# Reshaping a nanobody against a DUF5753 protein

The target is a DUF5753 domain-containing protein from Streptosporangiaceae, possibly just one domain of it. The binder is a 117-residue nanobody. Every structure and binding outcome here is a computational estimate, and none has been measured.

Target sequence: MDIRRTTVPGSGIIHHYDTRQGDHVGVMVFDDGRRALMIYDGGDADVPSHVVDLDGDEADWVAELLHSRSLADRLSAVERRLAQLIGRRS

Starting nanobody: DVQLVESGGGVVQPGGSLRLSCVASGYTSNFYFQGWYRQAPGKEREKVAHILWDGSTKYADSAKGRFTISRDESKNTVYLQMNSLRPEDTAAYYCRALDLGGLAFYWGQGTLVTVSS

Modelled complex:
Amino acid sequence: MDIRRTTVPGSGIIHHYDTRQGDHVGVMVFDDGRRALMIYDGGDADVPSHVVDLDGDEADWVAELLHSRSLADRLSAVERRLAQLIGRRS
Amino acid sequence: DVQLVESGGGVVQPGGSLRLSCVASGYTSNFYFQGWYRQAPGKEREKVAHILWDGSTKYADSAKGRFTISRDESKNTVYLQMNSLRPEDTAAYYCRALDLGGLAFYWGQGTLVTVSS
């Protein structure tokens, strides 16, 4: 998966992703904290066909769903690692 | 609220030229994308040319070498210079923009171009 960045001065940065299945998605991170999802339909790599504007709370909700491991699973992994570290004797 | 208003359409003979204008007004003036589209009777709307926020341009194959898109930011205006016009260029021409502020797409109302004797 290739990741590219486009800086839009005064507005933010677009992070472009090409998935292994050949889909082109952009995520714009605005300077003011907004996020936008940009879908490119393959006919024009420079112009999105659809744009979804997300405020910070909406973006956080979507991001949690997109994580391959839930927050609970990630916390559990940290707890297990901490238990291993605490159990070590030098 | 952004409004796009096209002008410059009309009737011209084959081989003639027209310059279309698209004036943007409203709250925001920062655009990610501005473009020209056209729709001939009985056909789907197609992109003719676009200009991006960084000034880069792209043209449909039917427009290359004959049409030029440009922008005057001081007037909030995008132009389409059309040269060597042909009857198949007859269409309603529409301006489109993607606003960076609200990330919304806008269309103009269109201006009619007729290329005939």

Numbering runs sequentially along each chain, without an antibody scheme. Changes are always to the nanobody, and each is made on the working design, meaning the best so far.

At the start, the nanobody's CDR3 lays L98, L100, L103 and F105 on a greasy surface formed by the target's V8, M28, F30, P48 and V51. In CDR2, W53 covers the target's T6 through P9. Binder residues Y32, F33, H50 and L52 gather around the target loop running from D44 to P48, while K58 and framework residue K47 form salt bridges with its aspartates.

## W53->S/L98->K/L100->H

Would I regret ordering W53->S/L98->K/L100->H? Probably, since predicted binding gets far worse. The original side chains cover the target's T6 through P9, P48, V51 and M28. With polar replacements, the model cannot place the nanobody reliably, plausibly because so much hydrophobic contact goes at once.

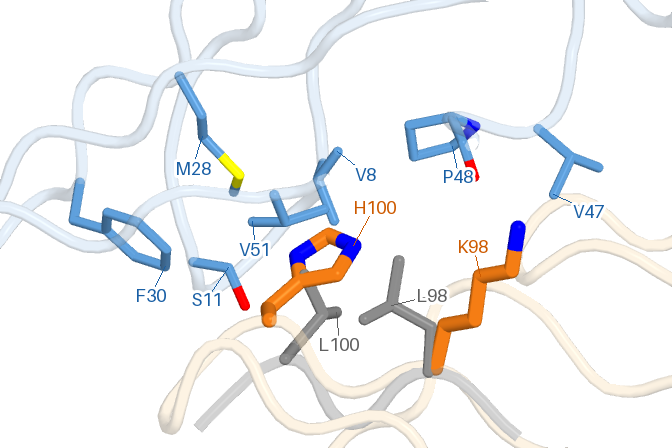
L100->H and L98->K, laid onto the earlier pose near target V8, M28, P48 and V51, with old side chains gray, new ones orange and target residues blue. Dashes in these pictures mark polar contacts in a single prediction; the text counts only contacts that most of the models share.

## F33->Y/G102->L

True or false: does F33->Y/G102->L bind less tightly than the working design? False; predicted binding is roughly equal. In CDR1, tyrosine rests on the target's V47 just as phenylalanine does. In CDR3, G102 only grazes the target's D53, and leucine finds no lasting partner. The starting design stays.

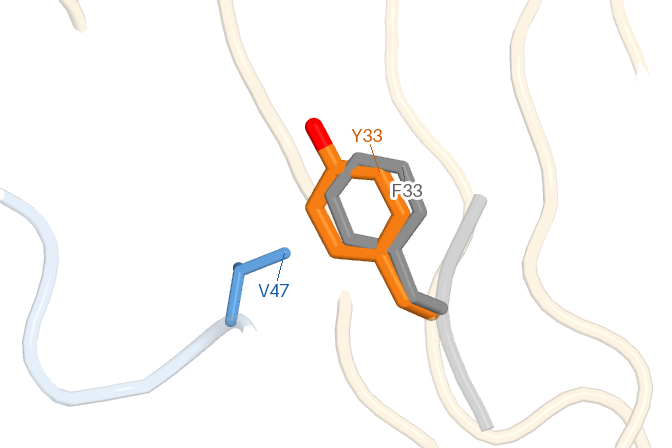
F33->Y beside target V47.

## F33->Y/L100->V

What would you expect F33->Y/L100->V to do to binding? It is predicted to weaken it, and no dependable pose emerges. Since Y33 seems tolerated in the previous design, suspicion falls on valine, which may be too short to reach the target's V8 and M28 as L100 does.

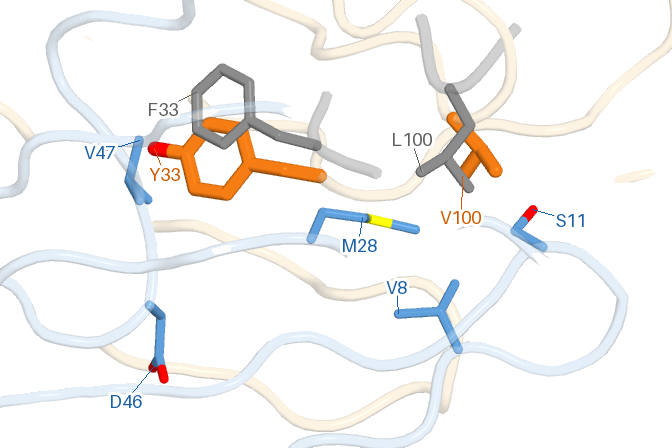
L100->V and F33->Y with target V8, M28 and V47.

## L52->P/L98->Y

Does L52->P/L98->Y affect binding? It seems to: predicted binding weakens sharply, and the docking becomes uncertain. L52 normally leans on the target's D46, and L98 on its P48 and V51. Proline could distort CDR2, or tyrosine could bring a hydroxyl into a nonpolar spot, but this design cannot separate the two.

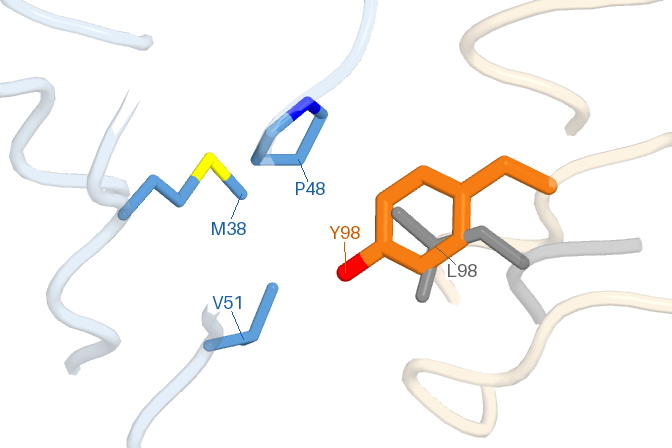
L98->Y near target M38, P48 and V51.

## H50->Y/L52->H

Is H50->Y/L52->H an order I'd regret? Probably; computed binding gets worse. These CDR2 positions touch the target's V47 and D46, respectively, in the working design. Bulkier rings may crowd that loop, though without a trustworthy pose this is a guess.

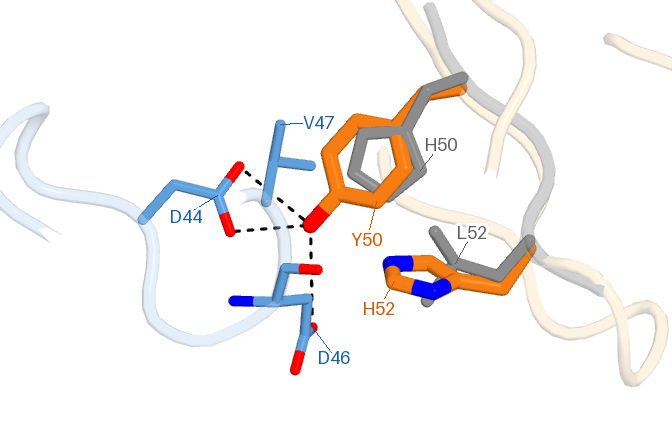
H50->Y and L52->H beside target D44, D46 and V47.

## L98->F/G102->V

Is it true that L98->F/G102->V loosens binding? No, it is predicted to bind more tightly, and it becomes the working design. F98 covers the same target residues as leucine, P48 and V51, perhaps more fully with its broad ring, while V102 makes no steady contact.

Nearby, the binder's H50 shifts from target V47 to D46, and its Y32 loses both contact with target P48 and a hydrogen bond to the D46 backbone. The contacts alone don't explain the gain.

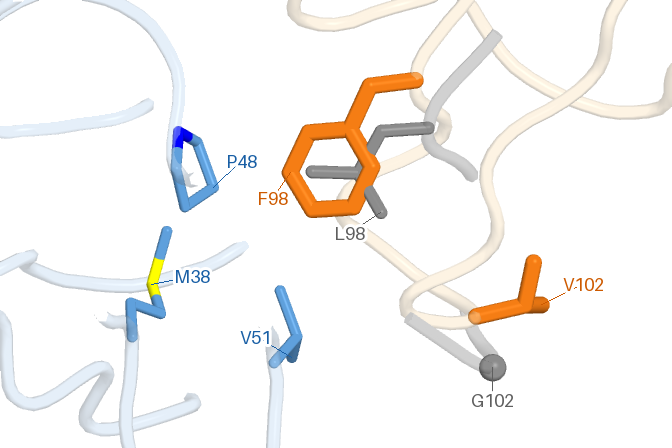
L98->F and G102->V with target M38, P48 and V51.

## Y32->R/F98->V/F105->Y

What should Y32->R/F98->V/F105->Y do to binding strength? The prediction is a large drop, with no settled pose. Y32 has been resting on the target's V8 and I14, and both phenylalanines on its P48 and V51. Adding a charge, shrinking a side chain and introducing a hydroxyl could each disturb these nonpolar contacts.

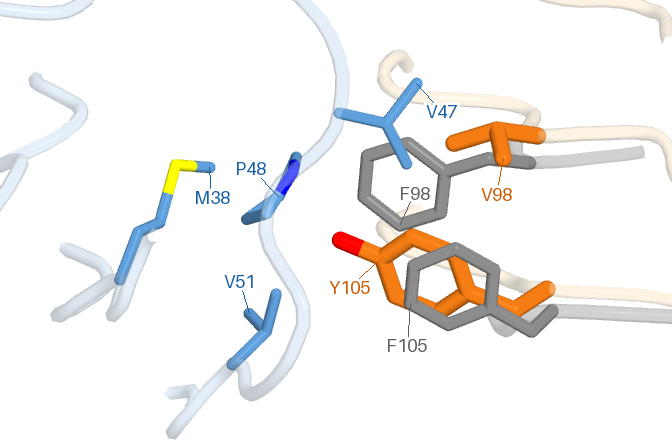
F105->Y and F98->V around target V47, P48 and V51.

## F98->Y/G101->V/L103->V

Does F98->Y/G101->V/L103->V make a difference? Apparently so: modelled binding is far weaker, and the nanobody has no reliable placement. In the working design, G101 forms a backbone hydrogen bond to target R34, and L103 reaches across target F30, A36, V51 and D53. Branched valines might constrain CDR3 or shorten that reach. Tyrosine at 98 has now appeared in two poor designs, though never alone.

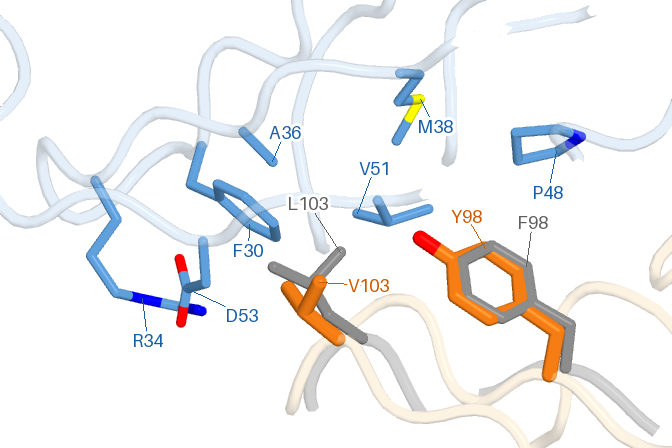
L103->V and F98->Y near target F30, A36, P48 and V51.

## F33->Y/W53->F/F105->H

Would I be sorry to order F33->Y/W53->F/F105->H? No, predicted binding improves, and all three changes carry forward. Where F33 touches only the target's V47, Y33 also lies against D44 and D46 and hydrogen-bonds to D44. F53 sits on target T6 and V8, compared with V8 and P9 for tryptophan. H105 trades hydrophobic packing for a hydrogen bond to the target's P48 backbone, while the binder's R96 and F98 pick up contact with target V47.

The new polar bonds may suit this acidic loop. Still, Y33 shows no such bond in its earlier pairing with L102, so its benefit may depend on its neighbors.

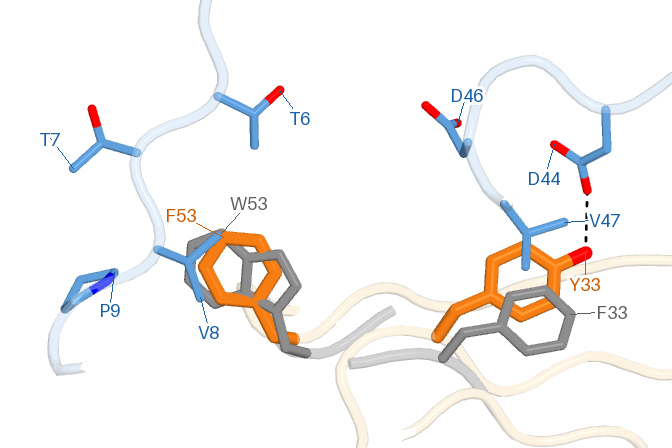
W53->F and F33->Y with target T6, V8, P9, D44, D46 and V47.

## L100->I/G101->E

True or false: is L100->I/G101->E a weaker binder? False; the model has it binding more tightly, and it takes over as the working design. G101 by now only brushes the target's F30 and R34. E101 forms a salt bridge and a backbone hydrogen bond with R34, plus a hydrogen bond to target S11. I100 keeps target M28 and exchanges V8 and I14 for M38. Charge pairing is an appealing explanation, although isoleucine may contribute too.

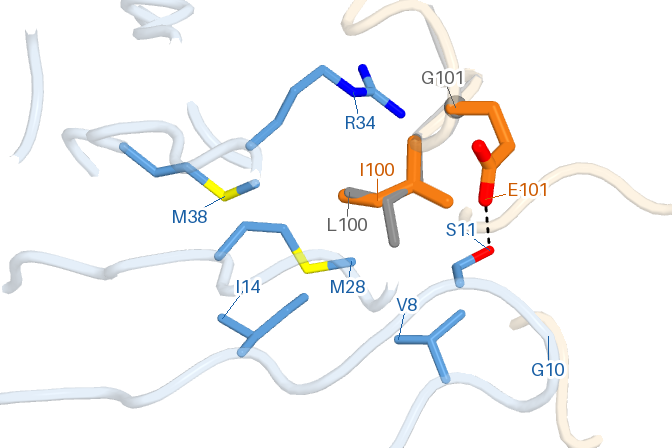
L100->I and G101->E among target S11, M28, R34 and M38.

## L103->W/H105->I

What would you predict for L103->W/H105->I? Most likely much weaker binding, and the model finds no convincing pose. Tryptophan may be too large for the place L103 occupies between the target's F30, A36, V51 and D53. Isoleucine also cannot reproduce histidine's side-chain hydrogen bond to the target's P48 backbone.

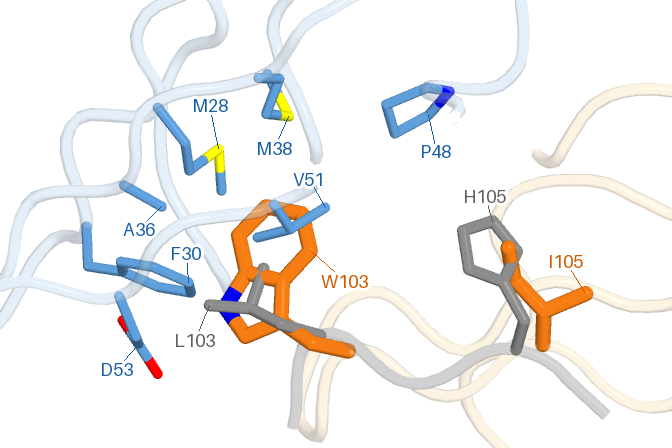
L103->W and H105->I with target F30, A36, P48 and V51.

## Y33->E/F53->L

Does Y33->E/F53->L alter binding? It appears to, with a steep predicted decline. E33 keeps the target's V47 but loses D44 and D46, which probably repel its negative charge. The hydrogen bond that the binder's H50 now makes to target D44 disappears too. L53 merely skims target V8 and P9, where phenylalanine sits snugly.

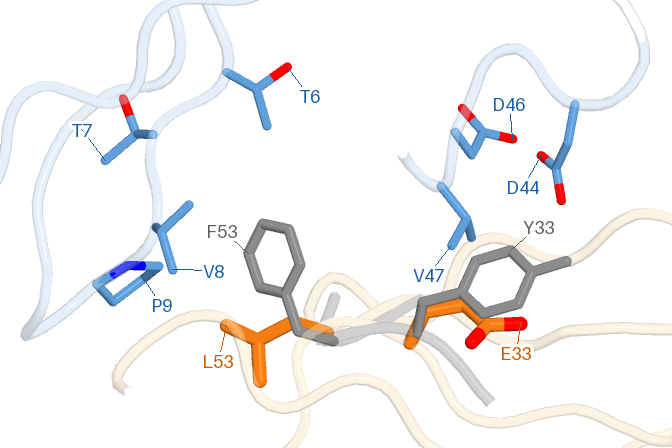
Y33->E and F53->L near target V8, P9, D44, D46 and V47.

## Y32->T/E101->R

Would ordering Y32->T/E101->R be a regret? Probably, as predicted binding gets worse. The smaller T32 holds on to the target's V8 but no longer reaches I14. R101 preserves the hydrogen bonds to target S11 and R34, yet replaces the salt bridge with a meeting of two positive charges. Either loss could matter.

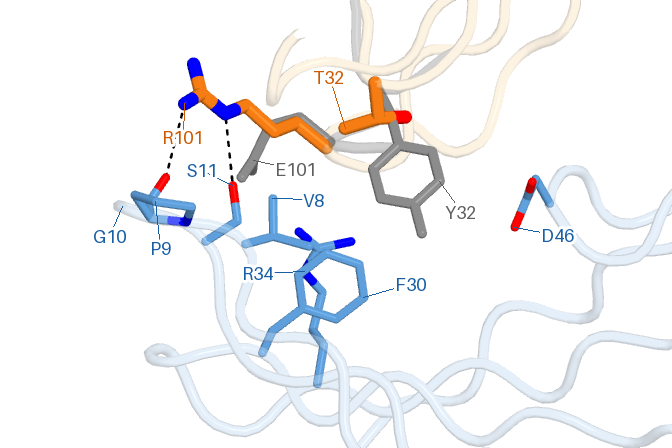
E101->R and Y32->T with target V8, S11 and R34.

## Y33->R/L103->F

Is it true that Y33->R/L103->F binds less tightly? True, and by a wide predicted margin. The new contacts look attractive: R33 forms salt bridges with the target's D44 and D46, and F103 gains target M28 and M38 while leaving D53. However, the binder's K47 loses its salt bridge to D44, and H50 loses its hydrogen bond there. Arginine may simply displace partners that already serve this loop well.

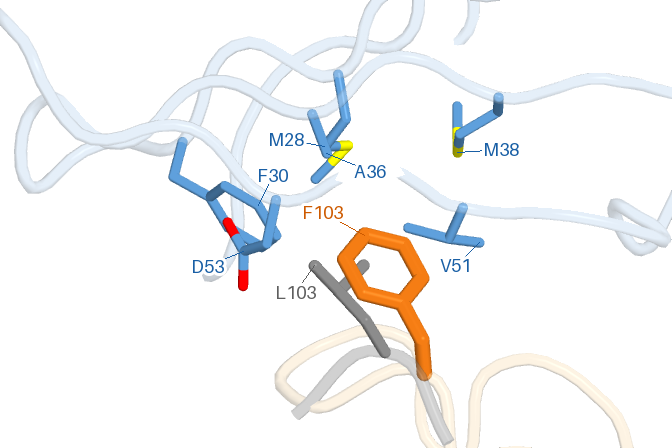
L103->F among target M28, F30, A36, M38, V51 and D53.

## H50->K/R96->V/F98->M

What might H50->K/R96->V/F98->M do to binding? It is expected to weaken it greatly, leaving the pose unresolved. H50 hydrogen-bonds to the target's D44 and D46, while R96 and F98 both touch its V47. Lysine complements the loop's charge but may miss histidine's geometry, and valine and methionine may cover V47 less well.

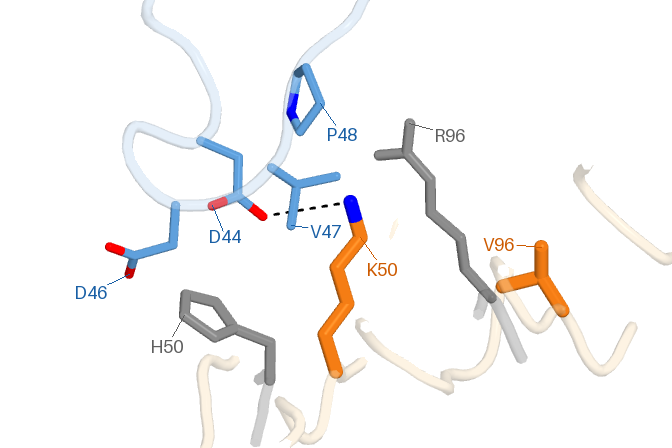
H50->K and R96->V beside target D44, D46, V47 and P48.

## R96->L/I100->F/L103->I

Does R96->L/I100->F/L103->I affect the interaction? It seems so: computed binding falls a long way. L96 lets go of the target's V47, and I103 loses its A36. F100 adds target I14 and F30 to isoleucine's contacts, but the neighboring E101 loses its salt bridge and backbone bond to target R34. The larger ring may push CDR3 out of position.

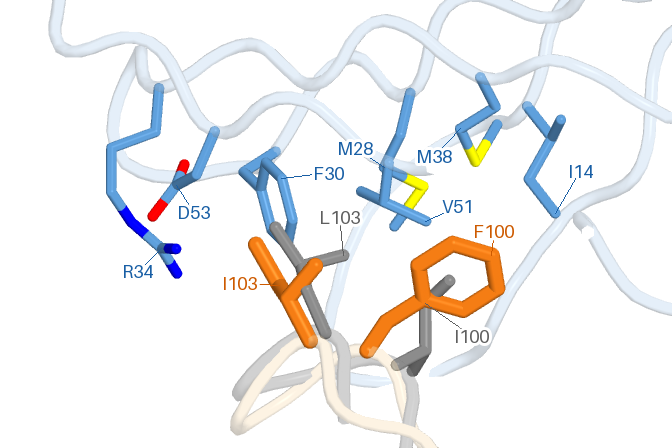
I100->F and L103->I with target I14, M28, F30, R34 and V51.

## Y32->S/Y33->I

Is Y32->S/Y33->I something I'd regret ordering? Very likely; predicted binding is much worse. S32 gives up the target's V8 and I14, and I33 retains only its V47. Both Y33's and H50's hydrogen bonds to target D44 vanish, suggesting that these shorter CDR1 side chains leave the loop poorly supported.

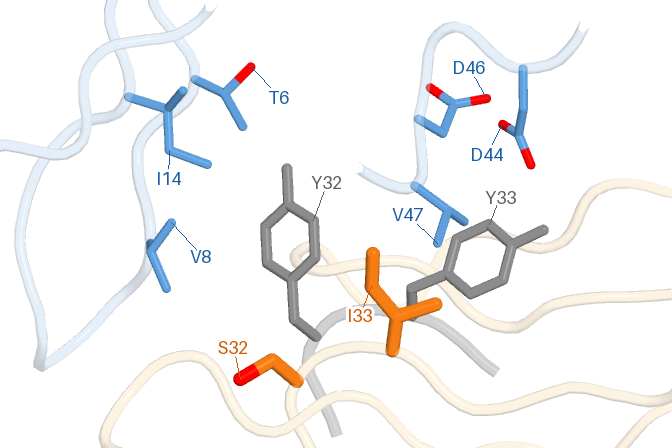
Y33->I and Y32->S near target V8, I14, D44 and V47.

## Y32->H/Y33->M/R96->L

True or false: does Y32->H/Y33->M/R96->L bind less tightly? True, far less tightly in the prediction. H32 makes only glancing contact with the target's V8 and I14, M33 keeps V47 but loses the aspartates, and L96 again misses V47. Elsewhere, the binder's H50 loses target D44, and F53 slips off target T6 and V8, so the disruption seems to spread into CDR2.

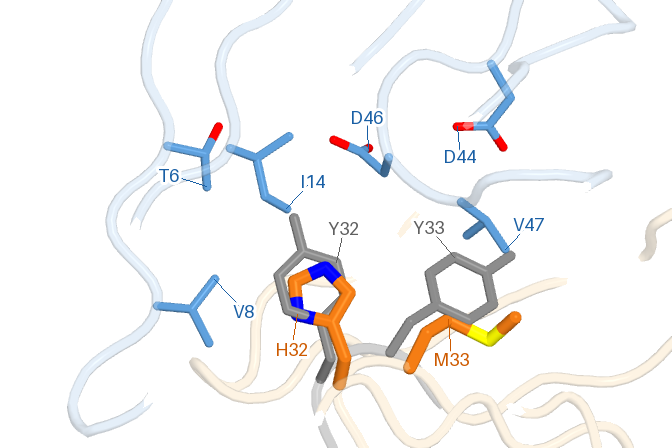
Y32->H and Y33->M with target V8, I14, D44, D46 and V47.

## What this target wants

The best design overall carries F33->Y/W53->F/L98->F/L100->I/G101->E/G102->V/F105->H. Its modelled interface is confident, and it is predicted to bind far better than the start.

Final nanobody: DVQLVESGGGVVQPGGSLRLSCVASGYTSNFYYQGWYRQAPGKEREKVAHILFDGSTKYADSAKGRFTISRDESKNTVYLQMNSLRPEDTAAYYCRAFDIEVLAHYWGQGTLVTVSS

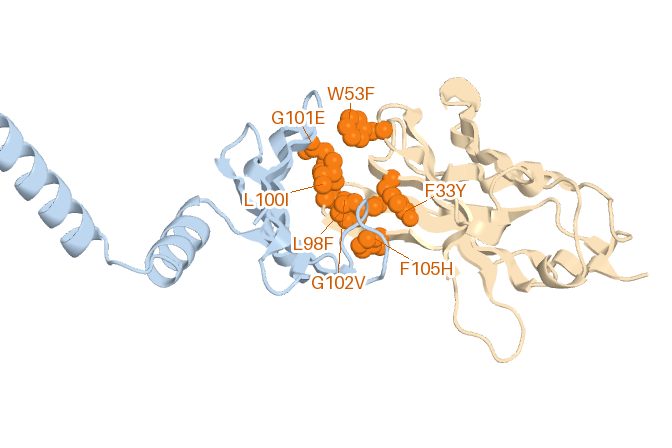
The final complex, with the target pale blue, the nanobody pale orange and side chains that differ from the start as orange spheres.

On the target's hydrophobic surface, the predictions favor well-fitted nonpolar side chains: the binder's F98 over V47, P48 and V51, I100 against M28 and M38, and L103 between F30, A36 and V51. They also favor aromatic rings at binder positions 32 and 53, with tyrosine on target V8 and I14 and phenylalanine on target T6, V8 and P9. Position 102 shows no clear role.

Around the target's acidic D44 and D46, they favor hydrogen bonds from the binder's Y33 and H50, backed by K47 and K58, with L52 alongside. The binder's R96 covers target V47, and H105 bonds to the target's P48 backbone. Opposite the target's R34, the preferred partner is a negative charge, E101.

Since changes always come in groups, these preferences are inferences. The predictions argue against placing like charges together, shrinking the CDR1 tyrosines, and making positions 100 and 103 either shorter or bulkier. They also count against new contacts that come at the cost of the existing bonds to the target's D44 and R34.